The target was a carrier domain-containing protein from Candidatus Paceibacterota.

Target sequence: MTAAAAILAQVSNTIAEITGNDIEEVVAEALFEDDLGMSELELEKVIRTLNKKLGINLQLETVLSEGIEDVGALAQMVAEETELG

Starting antibody Fv, numbered sequentially along each chain: VH: DVQLQESGPSLVKPSQTLSLTCSVTGDSITKYAWSWIRKFPGNRLEYMGFVVNPDLYFYNPSLKSRISITRDTSKNQYYLDLNSVTTEDTATYYCANGGLSYWGQGTLVTVSA VL: DIVLTQSPATLSVTPGNSVSLSCRASQSISNFLHWYQQKSHESPRLLIKYASTRLSGIPSRFSGSGSGTDFTLSINSVETEDFGMYFCQQLVSLPWTFGGGTKLEIK

In silico complex, binder last:
């Protein structure tokens, strides 16, 4: 299990909370827009909520500029921000 | 810069709970992840686990239900509790940040009757 | 768990000579490998992140290479302060695991 896999549940739950998607749909391969129907505003809320829960400081601009488009990629970026890798 | 320091008993009897404290200065433990690692006699290192918050943590399966890693954000400390110790738990215990770039000095804990 | 096998277990070297330390993983870990130095009575010191990225303050005589399963820590022109234990660590799969170490000692 990767560090990103350990964090994935927290990321997926936060996405489900904010978007109203069933948790079963919020899998690592799910694309924010095409699979989950997430707006940029919802993504910003997810990032802000994760920052508060995990004590990190991700910026929406950084997520977008790095081309992060799916749940698993976000989980990997979160793992790096918590220094887990 | 972040500094970490372990504290706790140096001698614990078999079947007791080993309890250690890591005191963190230079940053808040509400940020990032915080780890425990131990080094056995013979230079074998074992990653024990991390805590981020009560809902996000990891414990090495080799330690199963014996391990707990918790924190007290008001004291900027986090803790290791290892239950039901045996002589095989004798090791130097280190606290470290999640990326293992900052380590405490280590504390030797001997488990002996 | 991912097993890291370090070789040799002990490496004797005259200061001024160069050495290479090997770390091999039981499965691919991409570049998710760190190298640590630990001298007697000290804590581990992180030298190299992600196979090849040297941390600030680490002398340029230390370098790392490799990807996948075969990794090397090179020390060009060993100095007397370099003697001690060296460990590799994988960070692709929890629990993170360490190699058994290579002891670098003076010949």
């Amino acid at each position: 299990m990767t560090a990103a896999a350990a964090i994935l549940a927290q990321v997926s739950n936060t996405i489900a909370e904010i978007t109203g998607n069933d948790i079963e749909e919020v899998v690592a391969e799910a694309l924010f827009e095409d699979d989950l129907g997430m707006s940029e505003l919802e993504l910003e809320k997810v990032i802000r909520t994760l920052n508060k829960k995990l004590g990190i400081n991700l910026q929406l601009e950084t997520v977008l500029s790095e081309g992060i488009e799916d749940v698993g990629a976000l989980a990997q970026m979160v793992a790096e921000e918590t220094e887990l890798g | 810069d972040v500094q970490l320091q372990e504290s706790g008993p140096s001698l614990v009897k078999p079947s007791q709970t080993l309890s250690l404290t890591c005191s963190v200065t230079g940053d808040s433990i509400t940020k990032y992840a915080w780890s425990w690692i131990r080094k056995f006699p013979g230079n074998r290192l074992e990653y024990m686990g991390f805590v981020v918050n009560p809902d996000l943590y990891f414990y090495n399966p080799s330690l199963k239900s014996r391990i707990s890693i918790t924190r007290d954000t008001s004291k900027n400390q986090y803790y290791l509790d290892l239950n039901s110790v045996t002589t095989e738990d004798t090791a130097t215990y280190y606290c470290a940040n999640g990326g293992l770039s900052y380590w405490g000095q280590g504390t030797l804990v001997t488990v002996s009757a | 768990d991912i097993v890291l096998t370090q070789s040799p277990a002990t490496l004797s070297v005259t200061p001024g000579n160069s050495v290479s330390l090997s770390c091999r993983a039981s499965q691919s870990i991409s570049n998710f490998l760190h190298w640590y130095q630990q001298k007697s009575h000290e804590s581990p010191r992180l030298l190299i992140k992600y196979a090849s990225t040297r941390l600030s303050g680490i002398p340029s005589r230390f370098s790392g290479s490799g990807s996948g399963t075969d990794f090397t820590l090179s020390i060009n022109s060993v100095e007397t302060e370099d003697f001690g234990m060296y460990f590799c660590q994988q960070l692709v799969s929890l629990p993170w695991t360490f190699g058994g170490g290579t002891k670098l000692e003076i010949k």

All structures and binding effects described here were predicted from computer models of the interface, and none was measured.

The first step was heavy-chain V52L, and in silico the variant's affinity fell far below that of the starting design. V52, in CDR-H2, had packed against target L54, near the end of a helix. With leucine there, the antibody could no longer be placed reliably on the target. Leucine is also hydrophobic, but it is longer and branches farther from the backbone, so the site may have had room only for the more compact valine. The starting design remained the current lead.

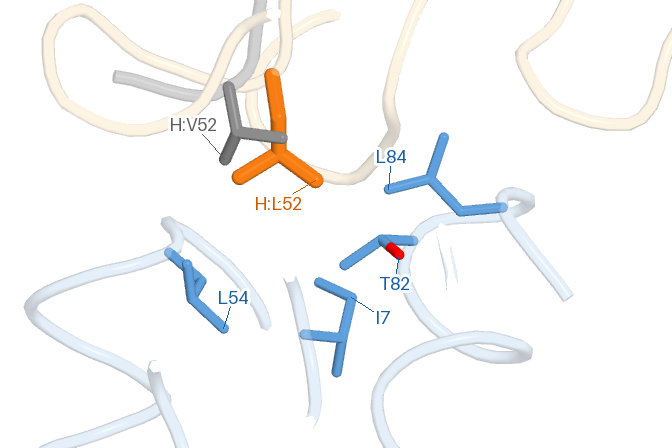
Heavy-chain V52L near target I7, L54, T82 and L84, with the old side chain in gray, the new one in orange and target residues in blue. Throughout, dashed lines are the polar contacts of just the one model drawn; the description keeps to bonds found in a majority of the models.

With heavy-chain Y32H applied, binding was expected to persist essentially unchanged. In CDR-H1, Y32 had packed against target T82 and E83 and formed a backbone-to-backbone hydrogen bond with target L54. Histidine kept these contacts and added a backbone bond to target G55, while neighboring heavy-chain K31 lost its packing against that glycine. The smaller ring appeared to be an adequate substitute, with the gain and loss perhaps canceling. The mutation was not kept.

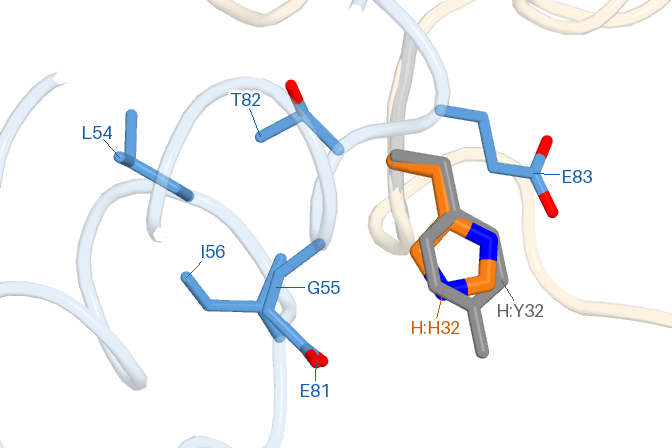
Heavy-chain Y32H with target L54, G55, T82 and E83.

When heavy-chain F50G was introduced, predicted binding declined sharply. The ring of F50, in CDR-H2, had rested against L84 in the target's C-terminal tail, and the glycine variant had no dependable binding pose. Removing the side chain probably left a cavity beside the target leucine and may also have loosened the antibody's own structure. Phenylalanine stayed.

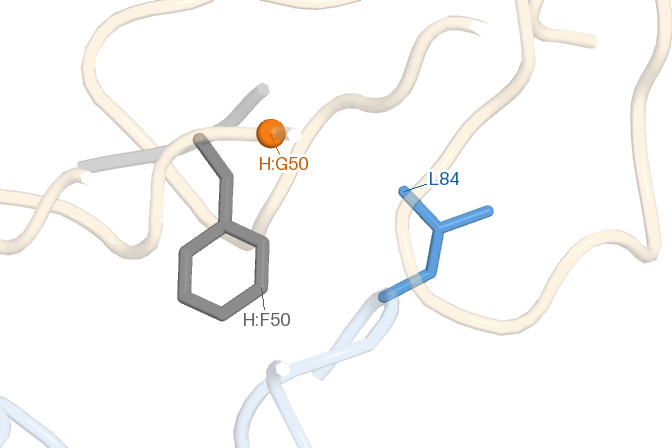
Heavy-chain F50G beside target L84.

The heavy-chain G99N variant showed improved binding in the model. G99, in CDR-H3, had held target E83 through a hydrogen bond between their backbones. Asparagine preserved that bond and added side-chain packing against the same glutamate, although heavy-chain N97 lost its own hydrogen bond to it. A small polar side chain plausibly suited this spot because it supplied contact surface without putting a greasy group next to a charge. The variant became the current lead.

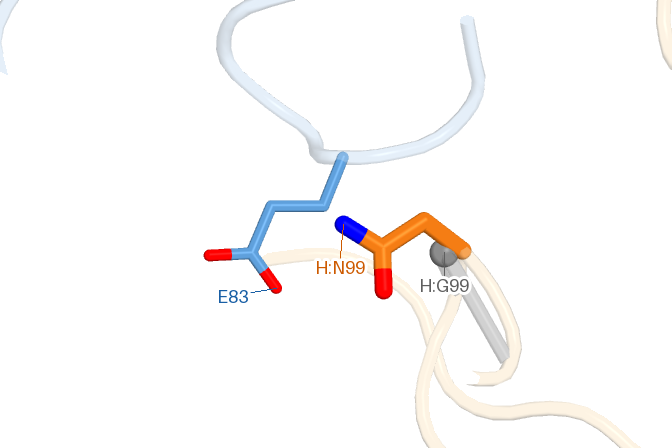
Heavy-chain G99N beside target E83.

Light-chain L91R was assessed next, and the variant was predicted to bind far less strongly than the current lead. L91, in CDR-L3, had only grazed G85, the target's last residue. Arginine might seem a natural partner for an acidic tail, but the modelling produced no trustworthy complex in this background. The slight original contact did not explain so large a loss. The mutation was set aside.

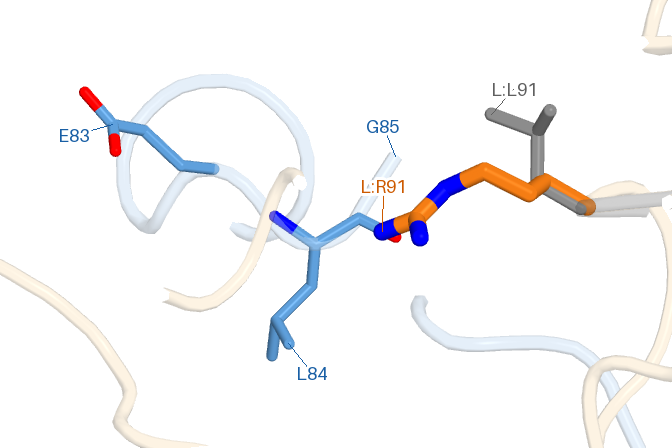
Light-chain L91R, laid onto the earlier design's pose, with target E83, L84 and G85.

Heavy-chain G98R against the current lead gave a large predicted advantage to the lead. G98, in CDR-H3, lay close to target E83 and L84 while making little contact with either, and arginine left the binding mode unresolved. A glycine with few contacts can still matter, because it leaves space and allows backbone shapes that other residues resist. Either role could have been disrupted here, so glycine was retained.

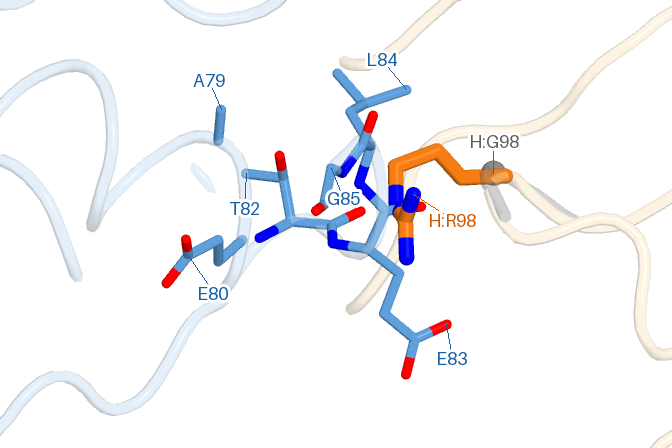
Heavy-chain G98R, laid onto the earlier design's pose, with target residues including T82, E83, L84 and G85.

For heavy-chain F50W, computed affinity was on par with the current lead. Tryptophan maintained the packing that phenylalanine had made against target L84 and also reached A6 in the target's first helix. The position evidently could accommodate a larger aromatic ring, but the extra contact brought no clear benefit in this design. The lead kept F50.

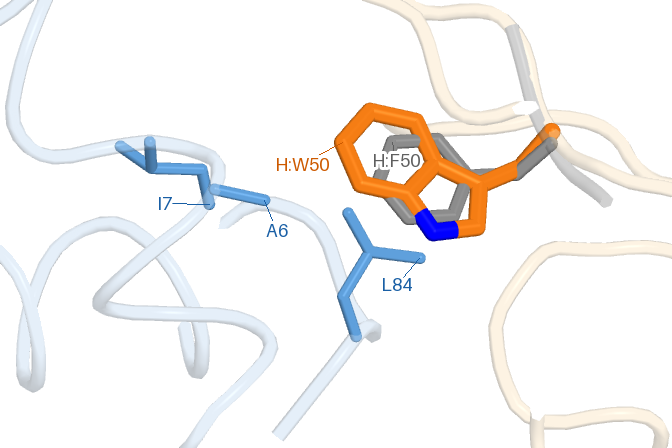
Heavy-chain F50W with target A6, I7 and L84.

Applying heavy-chain Y32K was predicted to strengthen the interaction. In the current lead, Y32 packed against target T82 and E83. Lysine did the same, formed a salt bridge with E83, and made the backbone hydrogen bond to target L54 that tyrosine had shown in the starting design. Elsewhere, heavy-chain A33 lost its backbone bond to target T82, and light-chain Y50 lost a hydrogen bond to the backbone of target G85.

Lysine's hydrocarbon stem could probably stand in for the ring, while its charged tip offered the glutamate something that neither tyrosine nor a largely neutral histidine could. Y32K joined G99N in the current lead.

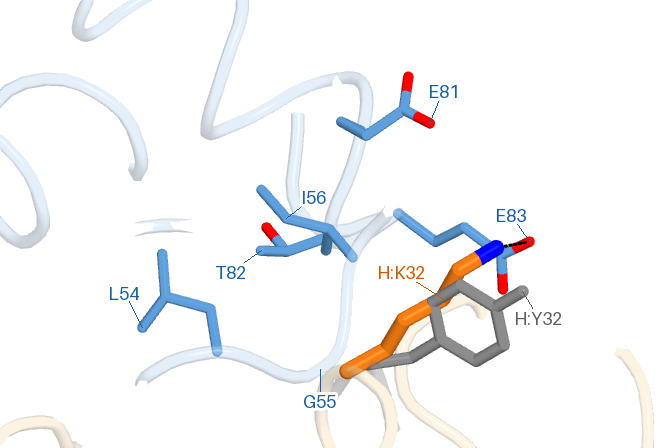
Heavy-chain Y32K with target L54, G55, T82 and E83.

When heavy-chain K31R was introduced into that lead, modelled binding held steady. K31, in CDR-H1, had packed against target G55, whereas arginine only brushed target L54 and G55. The exchange preserved the positive charge, and neither residue formed a salt bridge with the target. This suggested a peripheral position where the precise packing mattered little. The mutation was not carried forward.

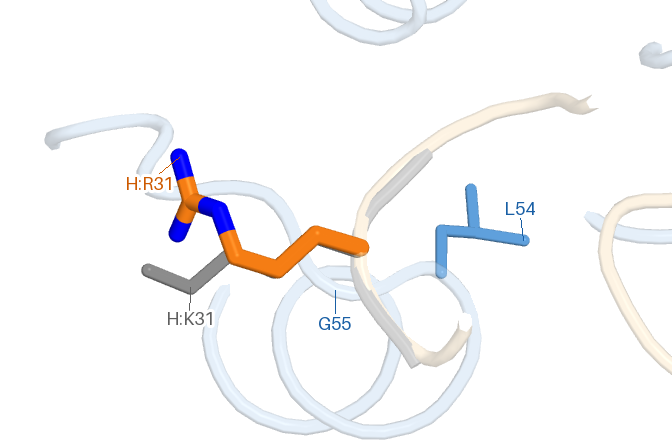
Heavy-chain K31R near target L54 and G55.

Light-chain L91R, tried again in the lead that now carried heavy-chain K32, showed improved predicted binding. Leucine had no consistent contact with the target in this background, while arginine hydrogen-bonded to the backbones of target E83 and G85. Its long side chain ends in hydrogen-bond donors, which suit the exposed carbonyl oxygens of a tail.

The only sequence difference from the earlier attempt was heavy-chain Y32K. That change may have shifted the tail or made room for arginine, though the contacts did not establish how. The same mutation could thus have opposite predicted effects in closely related antibodies. L91R was added to the current lead.

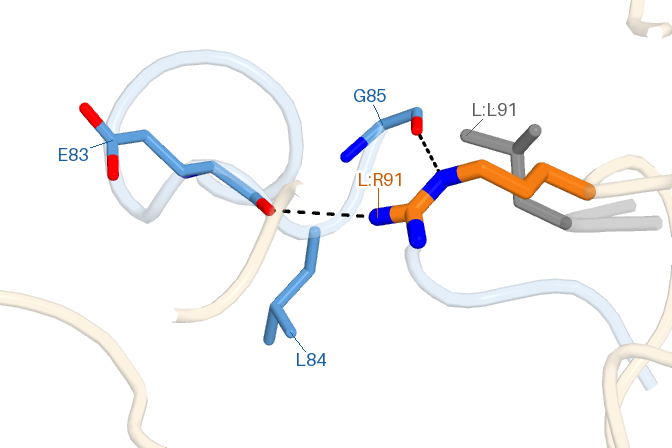
Light-chain L91R with target E83, L84 and G85.

The following step assessed heavy-chain T30I, which was expected to bind less strongly than the current lead. At this CDR-H1 position, threonine and isoleucine alike made only glancing contact with target L54 and G55, so the contacts did not account for the decline. Losing a hydroxyl or exposing more hydrophobic surface at the edge of the site were possible causes. Threonine was kept.

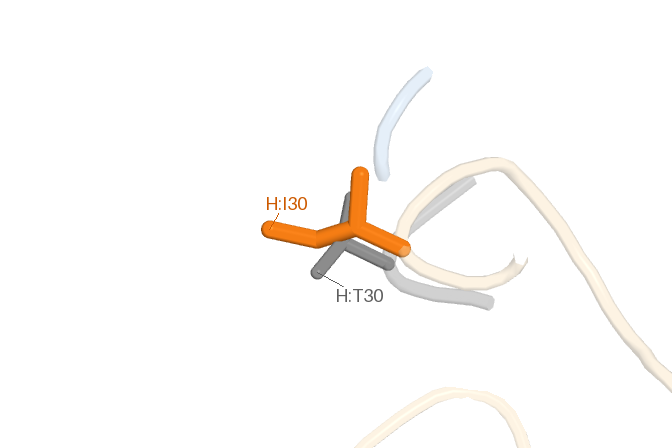
Heavy-chain T30I, with no target residue close enough to be drawn.

In the computed comparison of heavy-chain L56K with the current lead, the lead came out far ahead. L56, in CDR-H2, had packed against I7 on the target's first helix, and the lysine variant yielded no convincing bound structure. Lysine probably placed a charge against a hydrophobic patch, where it would have to shed water without gaining a partner. Leucine stayed in place.

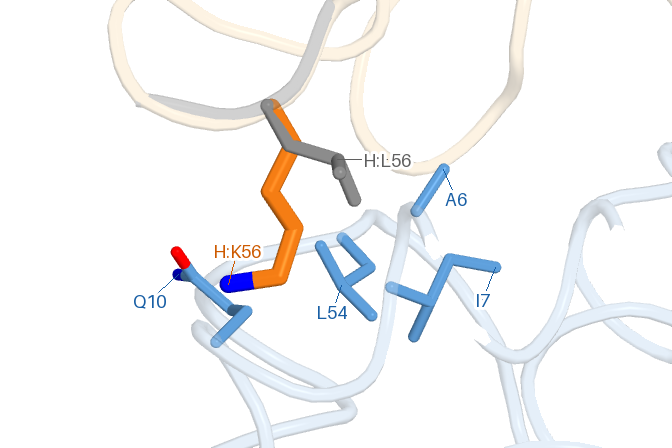
Heavy-chain L56K, laid onto the earlier design's pose, with target A6, I7, Q10 and L54.

In silico, the heavy-chain K32G variant's affinity dropped steeply relative to the current lead. Glycine retained the backbone hydrogen bond to target L54 but gave up both the packing against target T82 and E83 and the salt bridge to E83. New packing between heavy-chain L56 and target Q10 did not make up for this. Together with the tyrosine and histidine results, the loss suggested that position 32 needed a substantial side chain for packing and benefited further from a positive charge. K32 was retained.

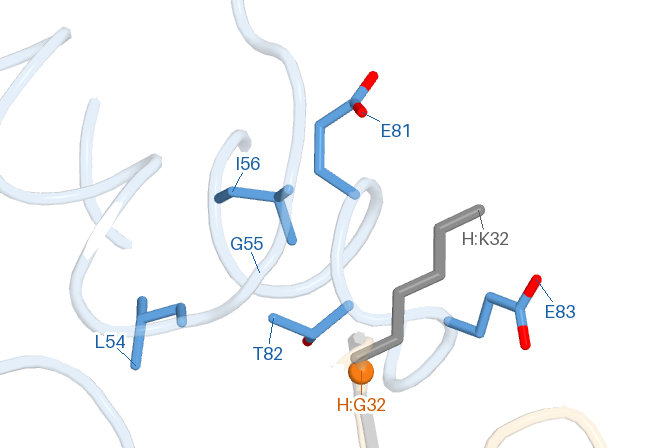
Heavy-chain K32G with target L54, G55, T82 and E83.

When heavy-chain F50W was applied a second time, the hold on the target was predicted to strengthen. As before, phenylalanine packed against target L84, and tryptophan covered both L84 and A6. The broader ring plausibly helped by spanning the target's tail and first helix, but the same contacts had appeared in the earlier tie and could not by themselves explain the different outcome. The lead had since acquired heavy-chain Y32K and light-chain L91R, and no variant separated their influence on this position. F50W entered the current lead.

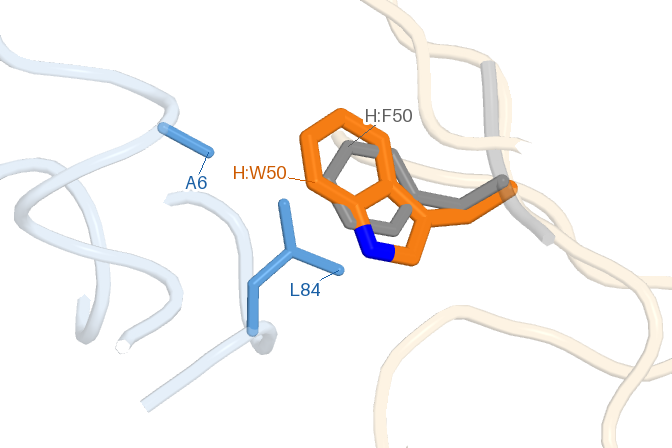
Heavy-chain F50W with target A6 and L84.

On introducing heavy-chain G98K, predicted binding deteriorated severely. G98 still made only marginal contact with target E83 and L84, and with lysine no credible pose emerged. This echoed the arginine result, suggesting that the nearby glutamate could not compensate for crowding or strain in CDR-H3. Only long, positively charged replacements had been tried, so tolerance for a small one remained unknown. The lead was unchanged.

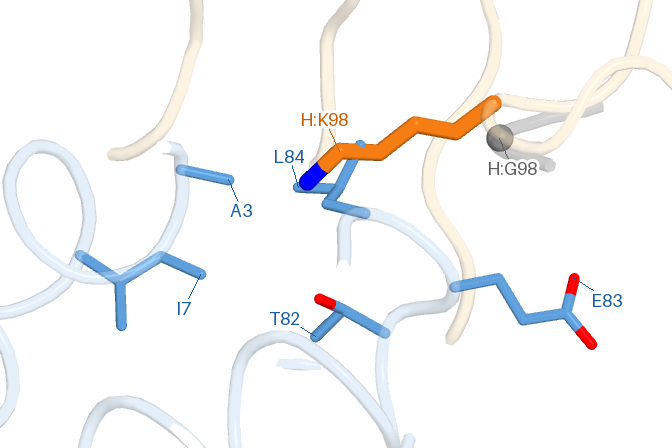
Heavy-chain G98K, laid onto the earlier design's pose, with target residues including T82, E83 and L84.

The heavy-chain W50L variant showed greatly reduced binding in the model. Tryptophan had packed against target A6 and L84, whereas the leucine variant could not be positioned with any certainty. Since both glycine and leucine had fared badly where phenylalanine and tryptophan were accepted, hydrophobicity alone seemed insufficient, and a broad, flat ring was probably needed. W50 was kept.

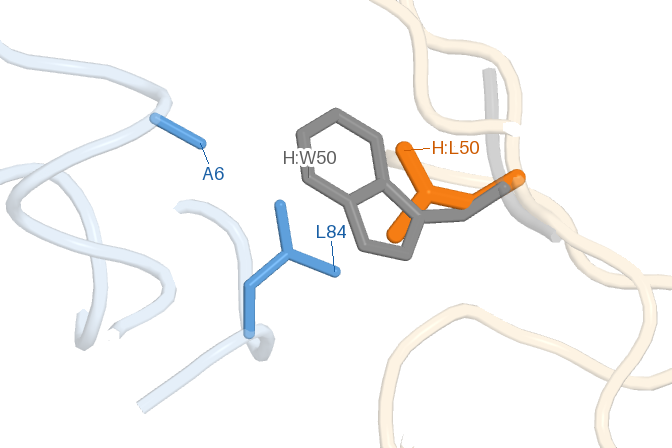
Heavy-chain W50L, laid onto the earlier design's pose, with target A6 and L84.

The best design overall combined heavy-chain Y32K, F50W and G99N with light-chain L91R. It was predicted to bind far better than the starting antibody, with a confidently modelled interface.

Final sequence: VH: DVQLQESGPSLVKPSQTLSLTCSVTGDSITKKAWSWIRKFPGNRLEYMGWVVNPDLYFYNPSLKSRISITRDTSKNQYYLDLNSVTTEDTATYYCANGNLSYWGQGTLVTVSA VL: DIVLTQSPATLSVTPGNSVSLSCRASQSISNFLHWYQQKSHESPRLLIKYASTRLSGIPSRFSGSGSGTDFTLSINSVETEDFGMYFCQQRVSLPWTFGGGTKLEIK

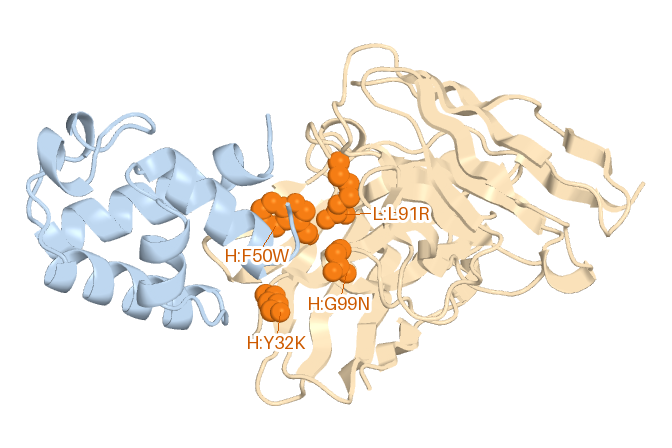
The final complex, with the target in pale blue, the antibody in pale orange and the side chains that differ from the start as orange spheres.

Taken together, the predictions favored a binder that surrounded the target's C-terminal tail with complementary chemistry. Target E83 was the polar focus, served by a long cationic side chain at heavy-chain 32, a small polar one at heavy-chain 99 and, once heavy-chain K32 was present, a backbone-binding arginine at light-chain 91. Target L84 was the hydrophobic focus, contacted by heavy-chain A33, light-chain W96 and a large aromatic at heavy-chain 50, where tryptophan also reached target A6.

Around these, the models favored compact heavy-chain V52 against target L54 and nonpolar heavy-chain L56 against target I7. Further hydrogen bonds held the target's backbone, from heavy-chain K32 to L54 and G55, from heavy-chain N53 to K53, and from light-chain S93 and L94 to M1. Of these, N53, S93 and L94 were never varied.

In the heavy chain, the predictions argued against long cationic residues at 98, lysine at 56, extra length at 52, isoleucine at 30, and loss of the ring at 50 or the side chain at 32. Positive charge was favored only where it had a partner and apparently enough room, and a mutation's predicted value could change as the rest of the antibody changed.